A Helical Minibinder for Bacterial Kynurenine Formamidase

This site on bacterial kynurenine formamidase poses a problem of mixed chemistry: its strands expose aromatic and aliphatic side chains among charged ones. A binder must cover the nonpolar surface while leaving polar groups with either water or a partner.

Target sequence: MKIYDVSLPIKNDMLVWPGDQSVSIKQKTSVANDGVKLSMFSFSSHTGTHVDAPNHFVKNGIGVDKIPPEKLFGECVVLDLTKIDHQEILPSDLKSTEVKKGARILFKTGNYKYLRGSKFPDSYISLSLKAAEYLASKEVYLVGIDFLGIEKQKNPGHPVHKTLLKNGIVNVEGLELSNVPAGKYTILCMPLKVVDADGSPSRVFLIKD

Starting minibinder, 68 residues: MTKLEKLEEEYIKIARKALREFLEKKSPENIQNMEKLVMGGKLFLEDNPERIKELEEIEEKFEKKLKQ

Computed backbone of the complex, before any changes:
């Protein structure tokens, strides 16, 4: 059995979405001085590897604490899109995998190089609106991408996020997939159970049996 | 059986398989697999008392053998 931890470490000075607060991890006590180590964390709900909840873009949408667990655990496919020659994932790029009701699909792209950098990139591989609509029409459970956002940065009205979240598709962003071979896995996606939150950092495992 | 209950059963089967692999070979990979599956199971099985008990039994066997 092989288990991949596809989660980004959360640390000071990590890449964040432009305009988001920088990650702050401040140690308040130490074992040496106080007999216990304690830290205060301050970072956005969309830091590192994270899950978007419906209420991120959908008025009266559910929070991350109410996402059905059956969407967060089960069979998934890592789809190799590292060789596409265009900026947006199209429905034609999904033909090599079975897109069906209850599918969970992770997009492995060339974006991982940007996650290791200190600068937010000018462009990155994103999901097209047509591909989001196709995935929603198939009633998939989860999509994920190897960048901090699944949608192009300047997309008025955020139609890709809205399409996914209105249709109850779990959106996982910031996955570390560079060392994960394409193929079939069992995903375990574990967001924090923060009441009514618009998203949360998540530990994510891919289990190869 | 509900869809969620089937997934919870599958989780326990995966955890038991990882335990058997660890008991056969105490490798760094098998130790890390057990640690990951115990951590994940405490989250995913939290609302199922019977499956939590099964996970706790798996964890106990892991910890006992790890100390040997």
């Amino acid at each position: 059995m092989k288990i991949y931890d596809v989660s980004l470490p959360i640390k000071n000075d990590m890449l964040v979405w432009p305009g988001d607060q920088s990650v702050s991890i401040k140690q308040k006590t130490s074992v040496a001085n106080d007999g216990v180590k304690l830290s205060m964390f301050s970072f956005s709900s969309h830091t590192g590897t994270h899950v978007d909840a419906p209420n991120h873009f959908v008025k009266n949408g559910i929070g991350v604490d109410k996402i059905p667990p059956e969407k967060l655990f089960g069979e998934c496919v890592v789809l190799d899109l590292t060789k596409i020659d265009h900026q947006e994932i199209l429905p034609s790029d999904l033909k090599s995998t079975e897109v069906k009701k209850g599918a969970r699909i992770l997009f492995k792209t060339g974006n991982y190089k940007y996650l290791r950098g200190s600068k937010f990139p000018d462009s990155y591989i994103s999901l097209s609106l047509k591909a989001a609509e196709y995935l929603a029409s198939k009633e998939v459970y989860l999509v994920g991408i190897d960048f901090l956002g699944i949608e192009k940065q300047k997309n008025p009205g955020h139609p890709v996020h809205k399409t996914l979240l209105k249709n109850g598709i779990v959106n996982v962003e910031g996955l570390e997939l560079s060392n994960v071979p394409a193929g079939k896995y069992t995903i375990l996606c574990m967001p924090l159970k923060v009441v009514d939150a618009d998203g949360s950092p998540s530990r994510v495992f891919l289990i190869k049996d | 059986m509900t869809k969620l209950e089937k997934l919870e059963e599958e989780y326990i089967k995966i955890a038991r398989k990882a335990l058997r692999e660890f008991l056969e070979k105490k490798s760094p990979e098998n130790i890390q697999n057990m640690e990951k599956l115990v951590m994940g199971g405490k989250l995913f099985l939290e609302d199922n008392p019977e499956r939590i008990k099964e996970l706790e039994e798996i964890e106990e066997k892991f910890e006992k053998k790890l100390k040997q």

All structures and verdicts on binding here come from computation, not experiment. Mutations are always in the binder, and each design is made from and compared with the current lead, initially the starting sequence.

1. Glutamine in place of Gly40 is predicted to be severely damaging. The glycine, in helix 2, only grazes target Leu188 and Met190, and the mutant cannot be placed reliably. The helix probably lies too close to the target here to admit a long side chain.

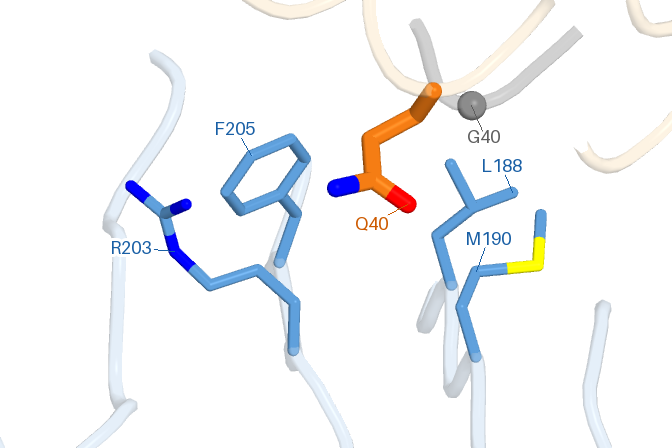
Glutamine (orange) in place of Gly40 (gray), with target Leu188, Met190, Arg203 and Phe205 (blue). Only one of the repeated predictions is pictured each time, with dashes for its possible hydrogen bonds; some don't hold up in repeat predictions, and the text doesn't count them.

2. With phenylalanine in place of Glu21 and threonine in place of Leu37, the design underperforms badly in silico. Glu21 hydrogen-bonds to the backbone of target Met1, and Leu37 rests against target Ile3. Phenylalanine cannot make that bond and threonine offers less nonpolar surface, so either may explain why no dependable complex emerges.

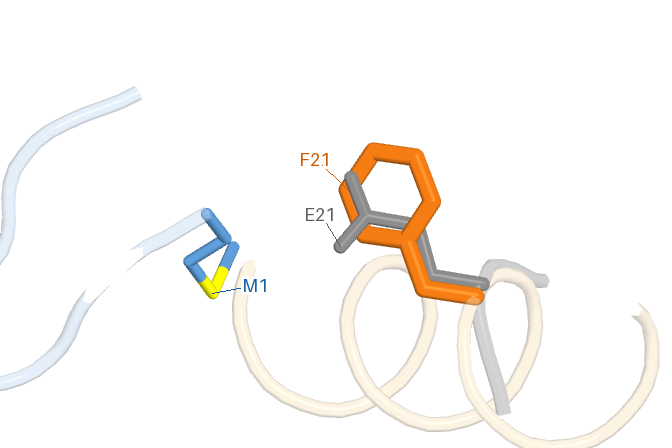
Phenylalanine in place of Glu21, with target Met1.

3. Glycine in place of Met39 is expected to give a much weaker binder. The methionine lies against target Arg203 and Phe205, and without it the binder's position is uncertain. Glycine removes that packing and may also loosen helix 2.

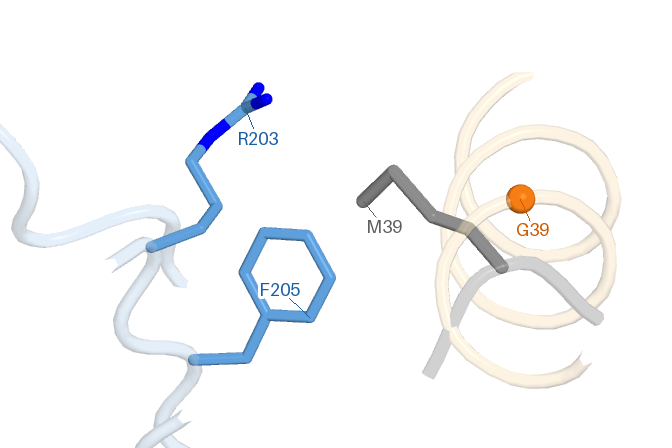
Glycine in place of Met39, with target Arg203 and Phe205.

4. Valine in place of Leu7 is predicted to be tolerated, with essentially no change. Both residues reach target Glu70 and Phe73 from helix 1. New contacts from binder Lys3 to Glu70 and binder Glu10 to Phe73 perhaps offset the smaller side chain. The mutation is not kept.

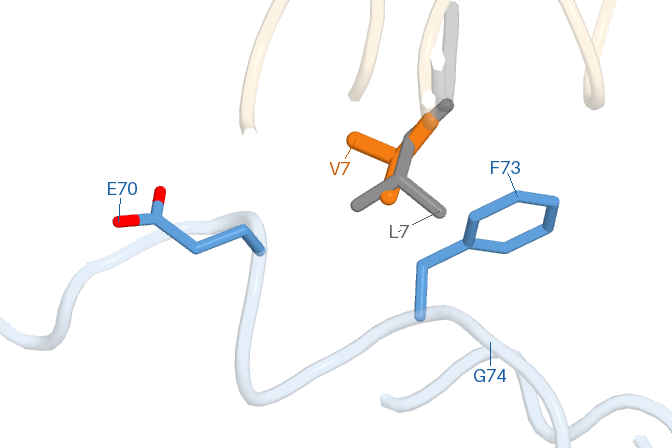
Valine in place of Leu7, with target Glu70, Phe73 and Gly74.

5. Aspartate in place of Gly40, with methionine in place of Leu43, has a strongly negative predicted effect. Gly40 brushes target Leu188 and Met190, and binder Leu43 leans on the latter. No reliable arrangement results. A charge against this nonpolar patch is a plausible cause, although the methionine may contribute.

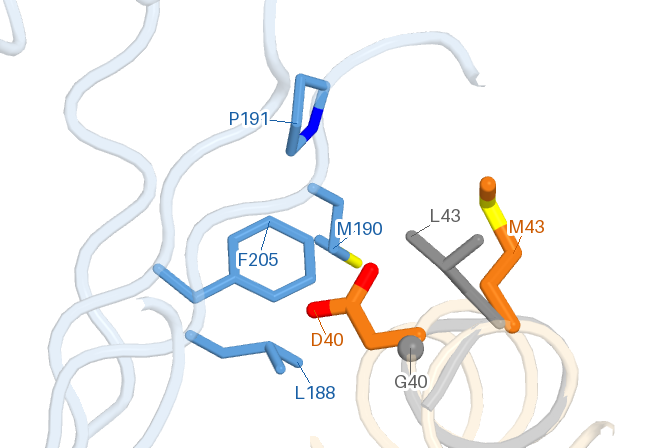
Aspartate and methionine in place of Gly40 and Leu43, overlaid on the earlier pose, with target Leu188 and Met190.

6. A design with methionine in place of Glu29 and tryptophan in place of Lys36 underperforms in silico. Glu29 forms a salt bridge with target Lys2, while Lys36 touches target Ile3 and Phe205 and hydrogen-bonds to the Ile3 backbone. The mutant's placement is doubtful, possibly because both polar anchors are replaced.

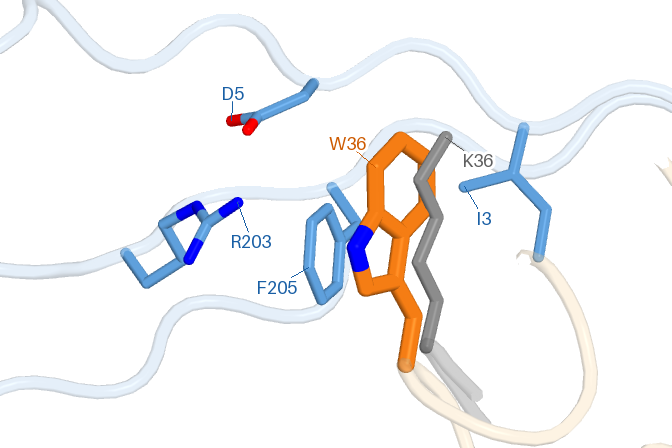
Tryptophan in place of Lys36, with target Ile3, Asp5, Arg203 and Phe205.

7. Alanine in place of Leu43 and leucine in place of Phe44 are expected to make a weaker binder. Leu43 covers target Met190, and Phe44 covers target Phe73 and Leu188. Shrinking both presumably buries less nonpolar surface, though the new complex is too uncertain to show this.

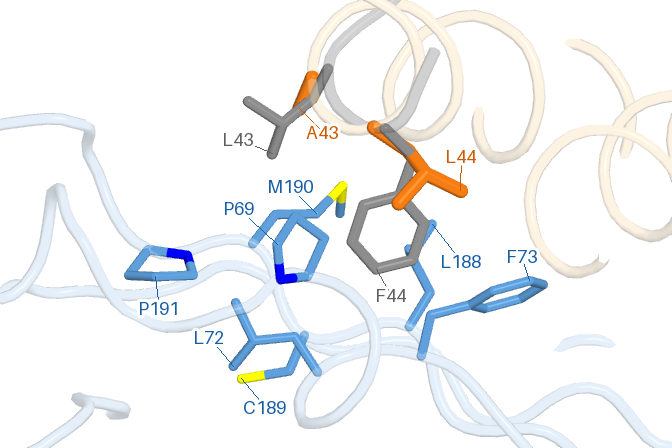
Alanine and leucine in place of Leu43 and Phe44, with target Phe73, Leu188 and Met190.

8. Arginine in place of Tyr11, with valine in place of Ile14, is predicted to be highly damaging. Tyr11 meets target Phe73 and Leu188, and Ile14 meets target Met1 and Ile207. Adding charge at one hydrophobic contact while trimming another could explain the lack of a settled fit.

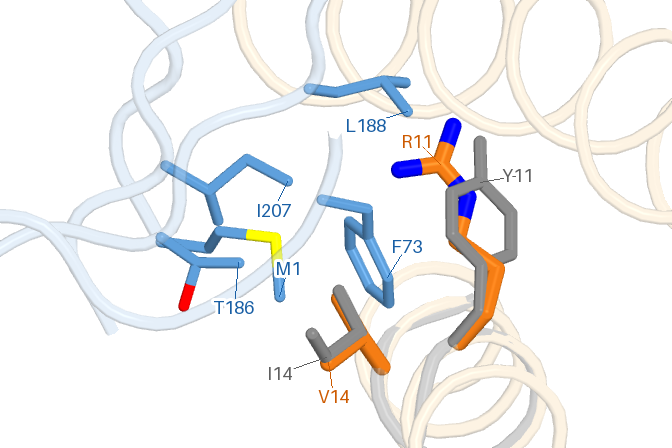
Arginine and valine in place of Tyr11 and Ile14, overlaid on the earlier pose, with target Met1, Phe73, Leu188 and Ile207.

9. For phenylalanine in place of Leu7 and tryptophan in place of Lys36, the predicted effect is strongly negative. Rings replace the leucine beside target Glu70 and Phe73 and the lysine bonded to target Ile3, leaving the binding mode unresolved. The loss exceeds that of design 6, which shares the tryptophan, so crowding at position 7 may contribute.

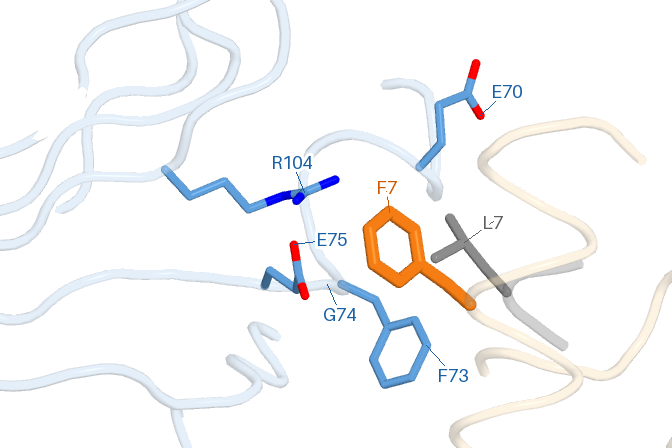
Phenylalanine in place of Leu7, with target Glu70, Phe73 and Glu75.

10. With phenylalanine in place of Tyr11 and valine in place of Leu43, the design outperforms the current lead in silico. Phe11 keeps the tyrosine's contact with target Phe73, though not clearly that with Leu188, and Val43 still touches target Met190. Shedding a hydroxyl may ease burial of the ring, but neither mutation is tested alone. Both are carried forward.

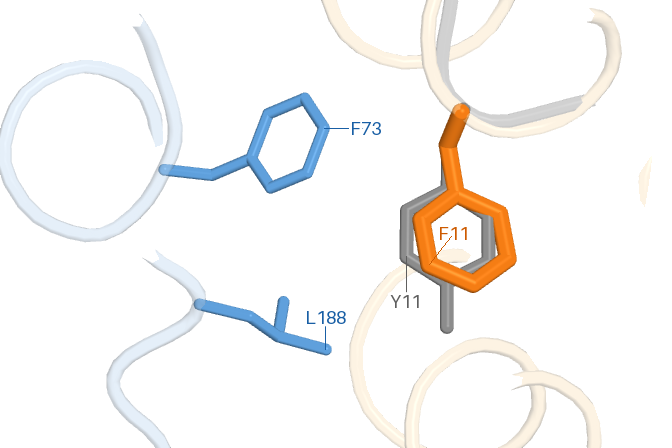
Phenylalanine in place of Tyr11, with target Phe73 and Leu188.

11. Valine in place of Lys3 is expected to yield a far weaker binder. Lys3 hydrogen-bonds to target Tyr141, which a short hydrocarbon side chain cannot do. The mutant has no trustworthy placement, suggesting that the lysine helps secure the start of helix 1.

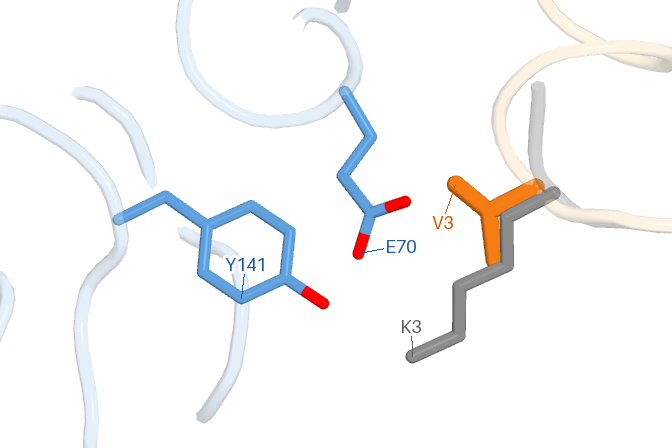
Valine in place of Lys3, overlaid on the earlier pose, with target Glu70 and Tyr141.

12. Isoleucine in place of Lys17 and leucine in place of Lys36 are predicted to be very damaging. Lys17 lies along target Met1 and pairs with target Asp209, while Lys36 bonds to the backbone of target Ile3 in the starting complex. Neither replacement can supply these polar interactions, a likely reason the complex is poorly defined.

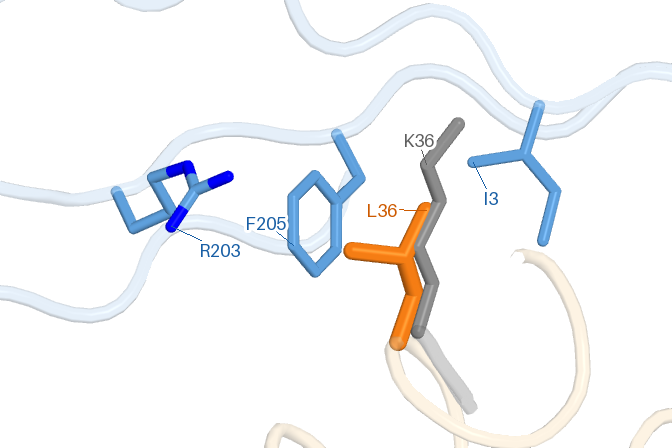
Leucine in place of Lys36, with target Ile3, Arg203 and Phe205.

13. The design with glycine in place of Lys17 and methionine in place of Glu46 greatly underperforms in silico. The original residues form salt bridges with target Asp209 and Lys193, respectively, and neither replacement holds a lasting contact. Binder Lys3 also loses its bond to target Tyr141, so the penalty may be shared among several polar links.

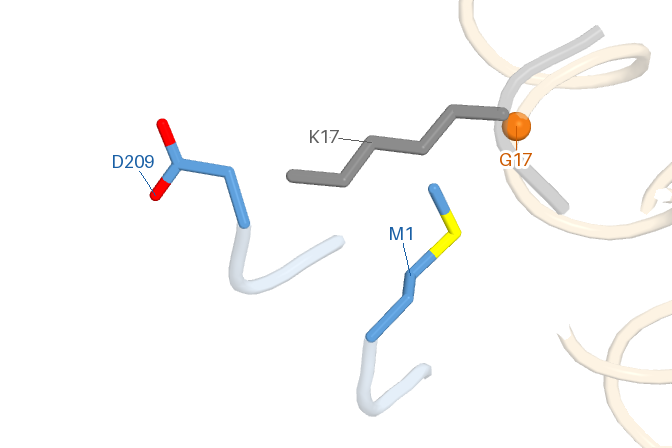
Glycine in place of Lys17, with target Met1 and Asp209.

14. Phenylalanine in place of Glu10, with glutamate in place of Gly40, has a large negative predicted effect. Glu10 only skims target Phe73, as Gly40 does target Leu188 and Met190. The new contacts cannot be assigned, but crowding at position 40 would agree with designs 1 and 5.

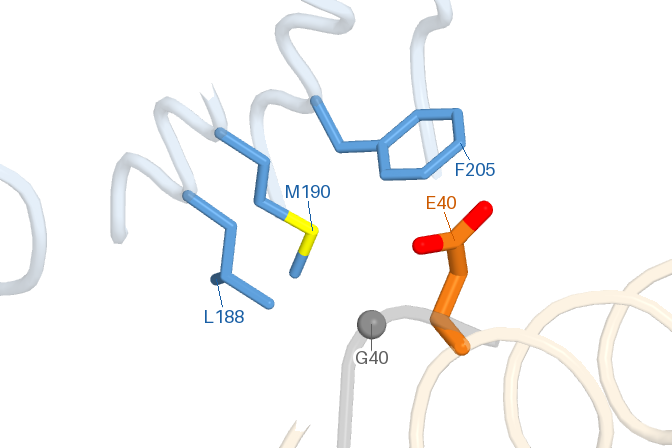
Glutamate in place of Gly40, with target Leu188, Met190 and Phe205.

15. Asparagine in place of Glu10 is predicted to be advantageous. Glu10 hardly reaches target Phe73, and Asn10 has no persistent partner, so the benefit appears indirect. Binder Leu4, Ile14 and Leu37 gain contacts with target Phe73, Thr186 and Ile207, respectively, while binder Phe11 leaves Phe73. This design becomes the current lead.

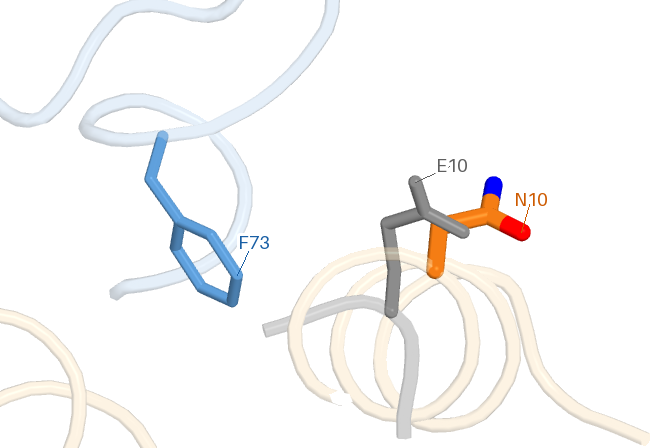
Asparagine in place of Glu10, with target Phe73.

16. With leucine in place of Val43 and glutamine in place of Glu46, the design is expected to be a much weaker binder. Leucine preserves the contact with target Met190, but neutral glutamine loses the salt bridge to target Lys193, the likelier cause. Helix 1 contacts also change: Lys3 releases target Tyr141, Ile14 leaves target Thr186, and Phe11 regains target Phe73 as Leu4 moves to target Pro69.

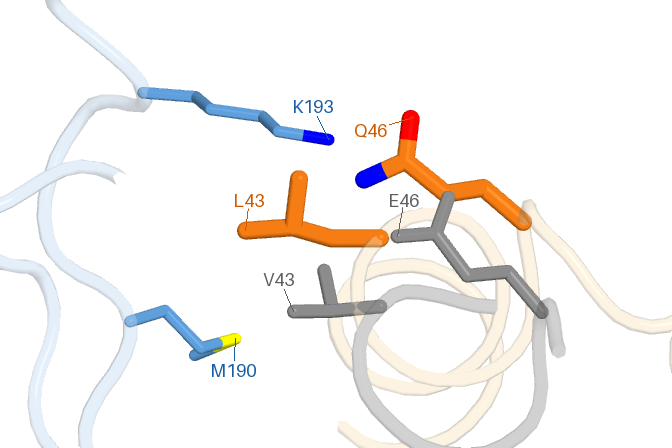
Leucine and glutamine in place of Val43 and Glu46, with target Met190 and Lys193.

17. Phenylalanine in place of Asn33 underperforms by a wide margin in silico. The small amide hydrogen-bonds to the backbone of target Met1 and nestles against target Ile3. A phenyl ring cannot form that bond and may be too bulky, and no convincing complex is obtained.

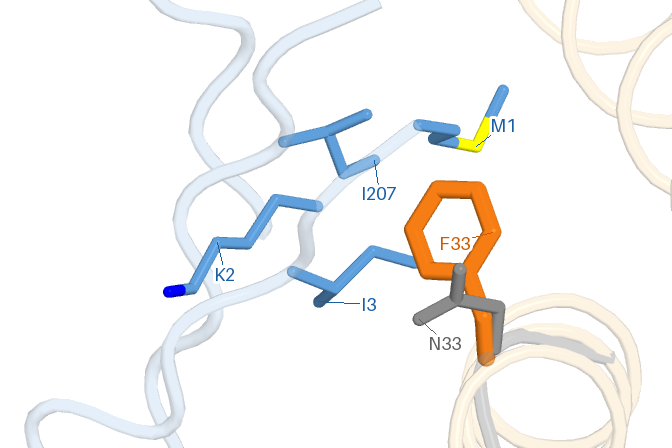
Phenylalanine in place of Asn33, overlaid on the earlier pose, with target Met1 and Ile3.

18. For serine in place of Leu7 and lysine in place of Asn10, the predicted effect is positive. Ser7 surrenders most of the leucine's contact with target Glu70 and Phe73, while Lys10, unlike asparagine, lies against Phe73. Binder Leu4 moves from Phe73 to target Pro69, which binder Phe44 also reaches. Binder Phe11 returns to Phe73 but loses target Leu188, and binder Leu37 loses target Ile207. The gain may come from this joint repacking, and both mutations are kept.

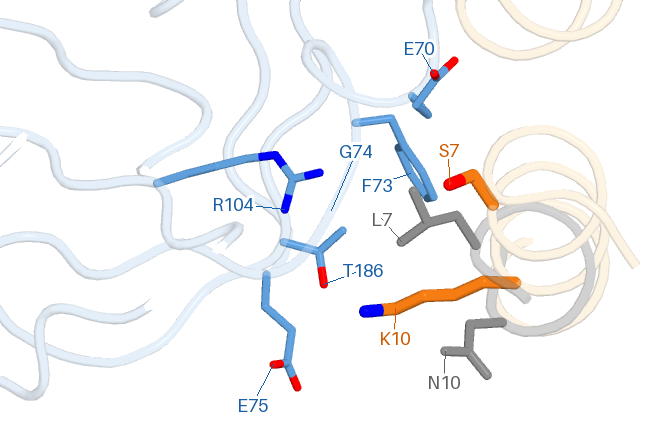
Serine and lysine in place of Leu7 and Asn10, with target Glu70, Phe73 and Glu75.

Design 18 is the best overall, carrying Ser7, Lys10, Phe11 and Val43. It far outperforms the starting sequence in silico, and its interface is modelled with confidence.

Final sequence: MTKLEKSEEKFIKIARKALREFLEKKSPENIQNMEKLVMGGKVFLEDNPERIKELEEIEEKFEKKLKQ

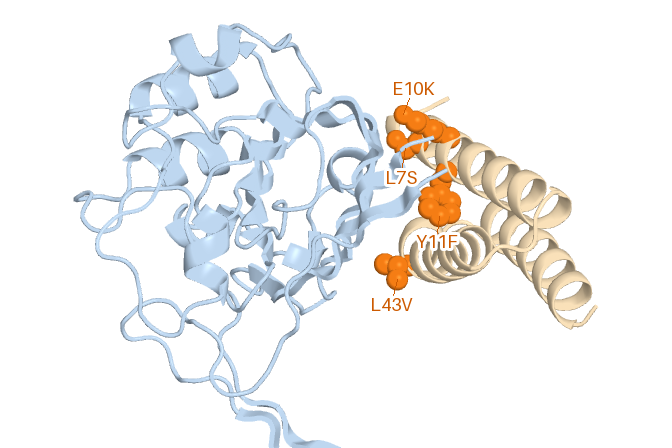
The final complex, with the target pale blue, the binder pale orange and side chains that differ from the start as orange spheres.

The predictions favor a hydrophobic core with polar anchors around it. Aromatic binder residues at 11 and 44 cover target Phe73, while binder Ile14, Leu37, Met39 and Val43 meet target Ile207, Ile3, Phe205 and Met190, respectively. Position 40 fares best as glycine. Positions 7 and 10 allow more variety, with serine and lysine the best pairing tried.

The favored anchors are binder Lys3 for target Tyr141, binder Glu21 and Asn33 for the backbone of target Met1, and binder Glu46 for target Lys193. Binder Lys17 and Lys36 also appear worth keeping, although in the final model they provide only packing. Evidence for many positions comes from paired mutations and is less certain. The predictions argue most directly against adding a long side chain at 40, removing the one at 39, or exchanging the hydrogen-bonding residues at 3 and 33 for hydrophobic ones.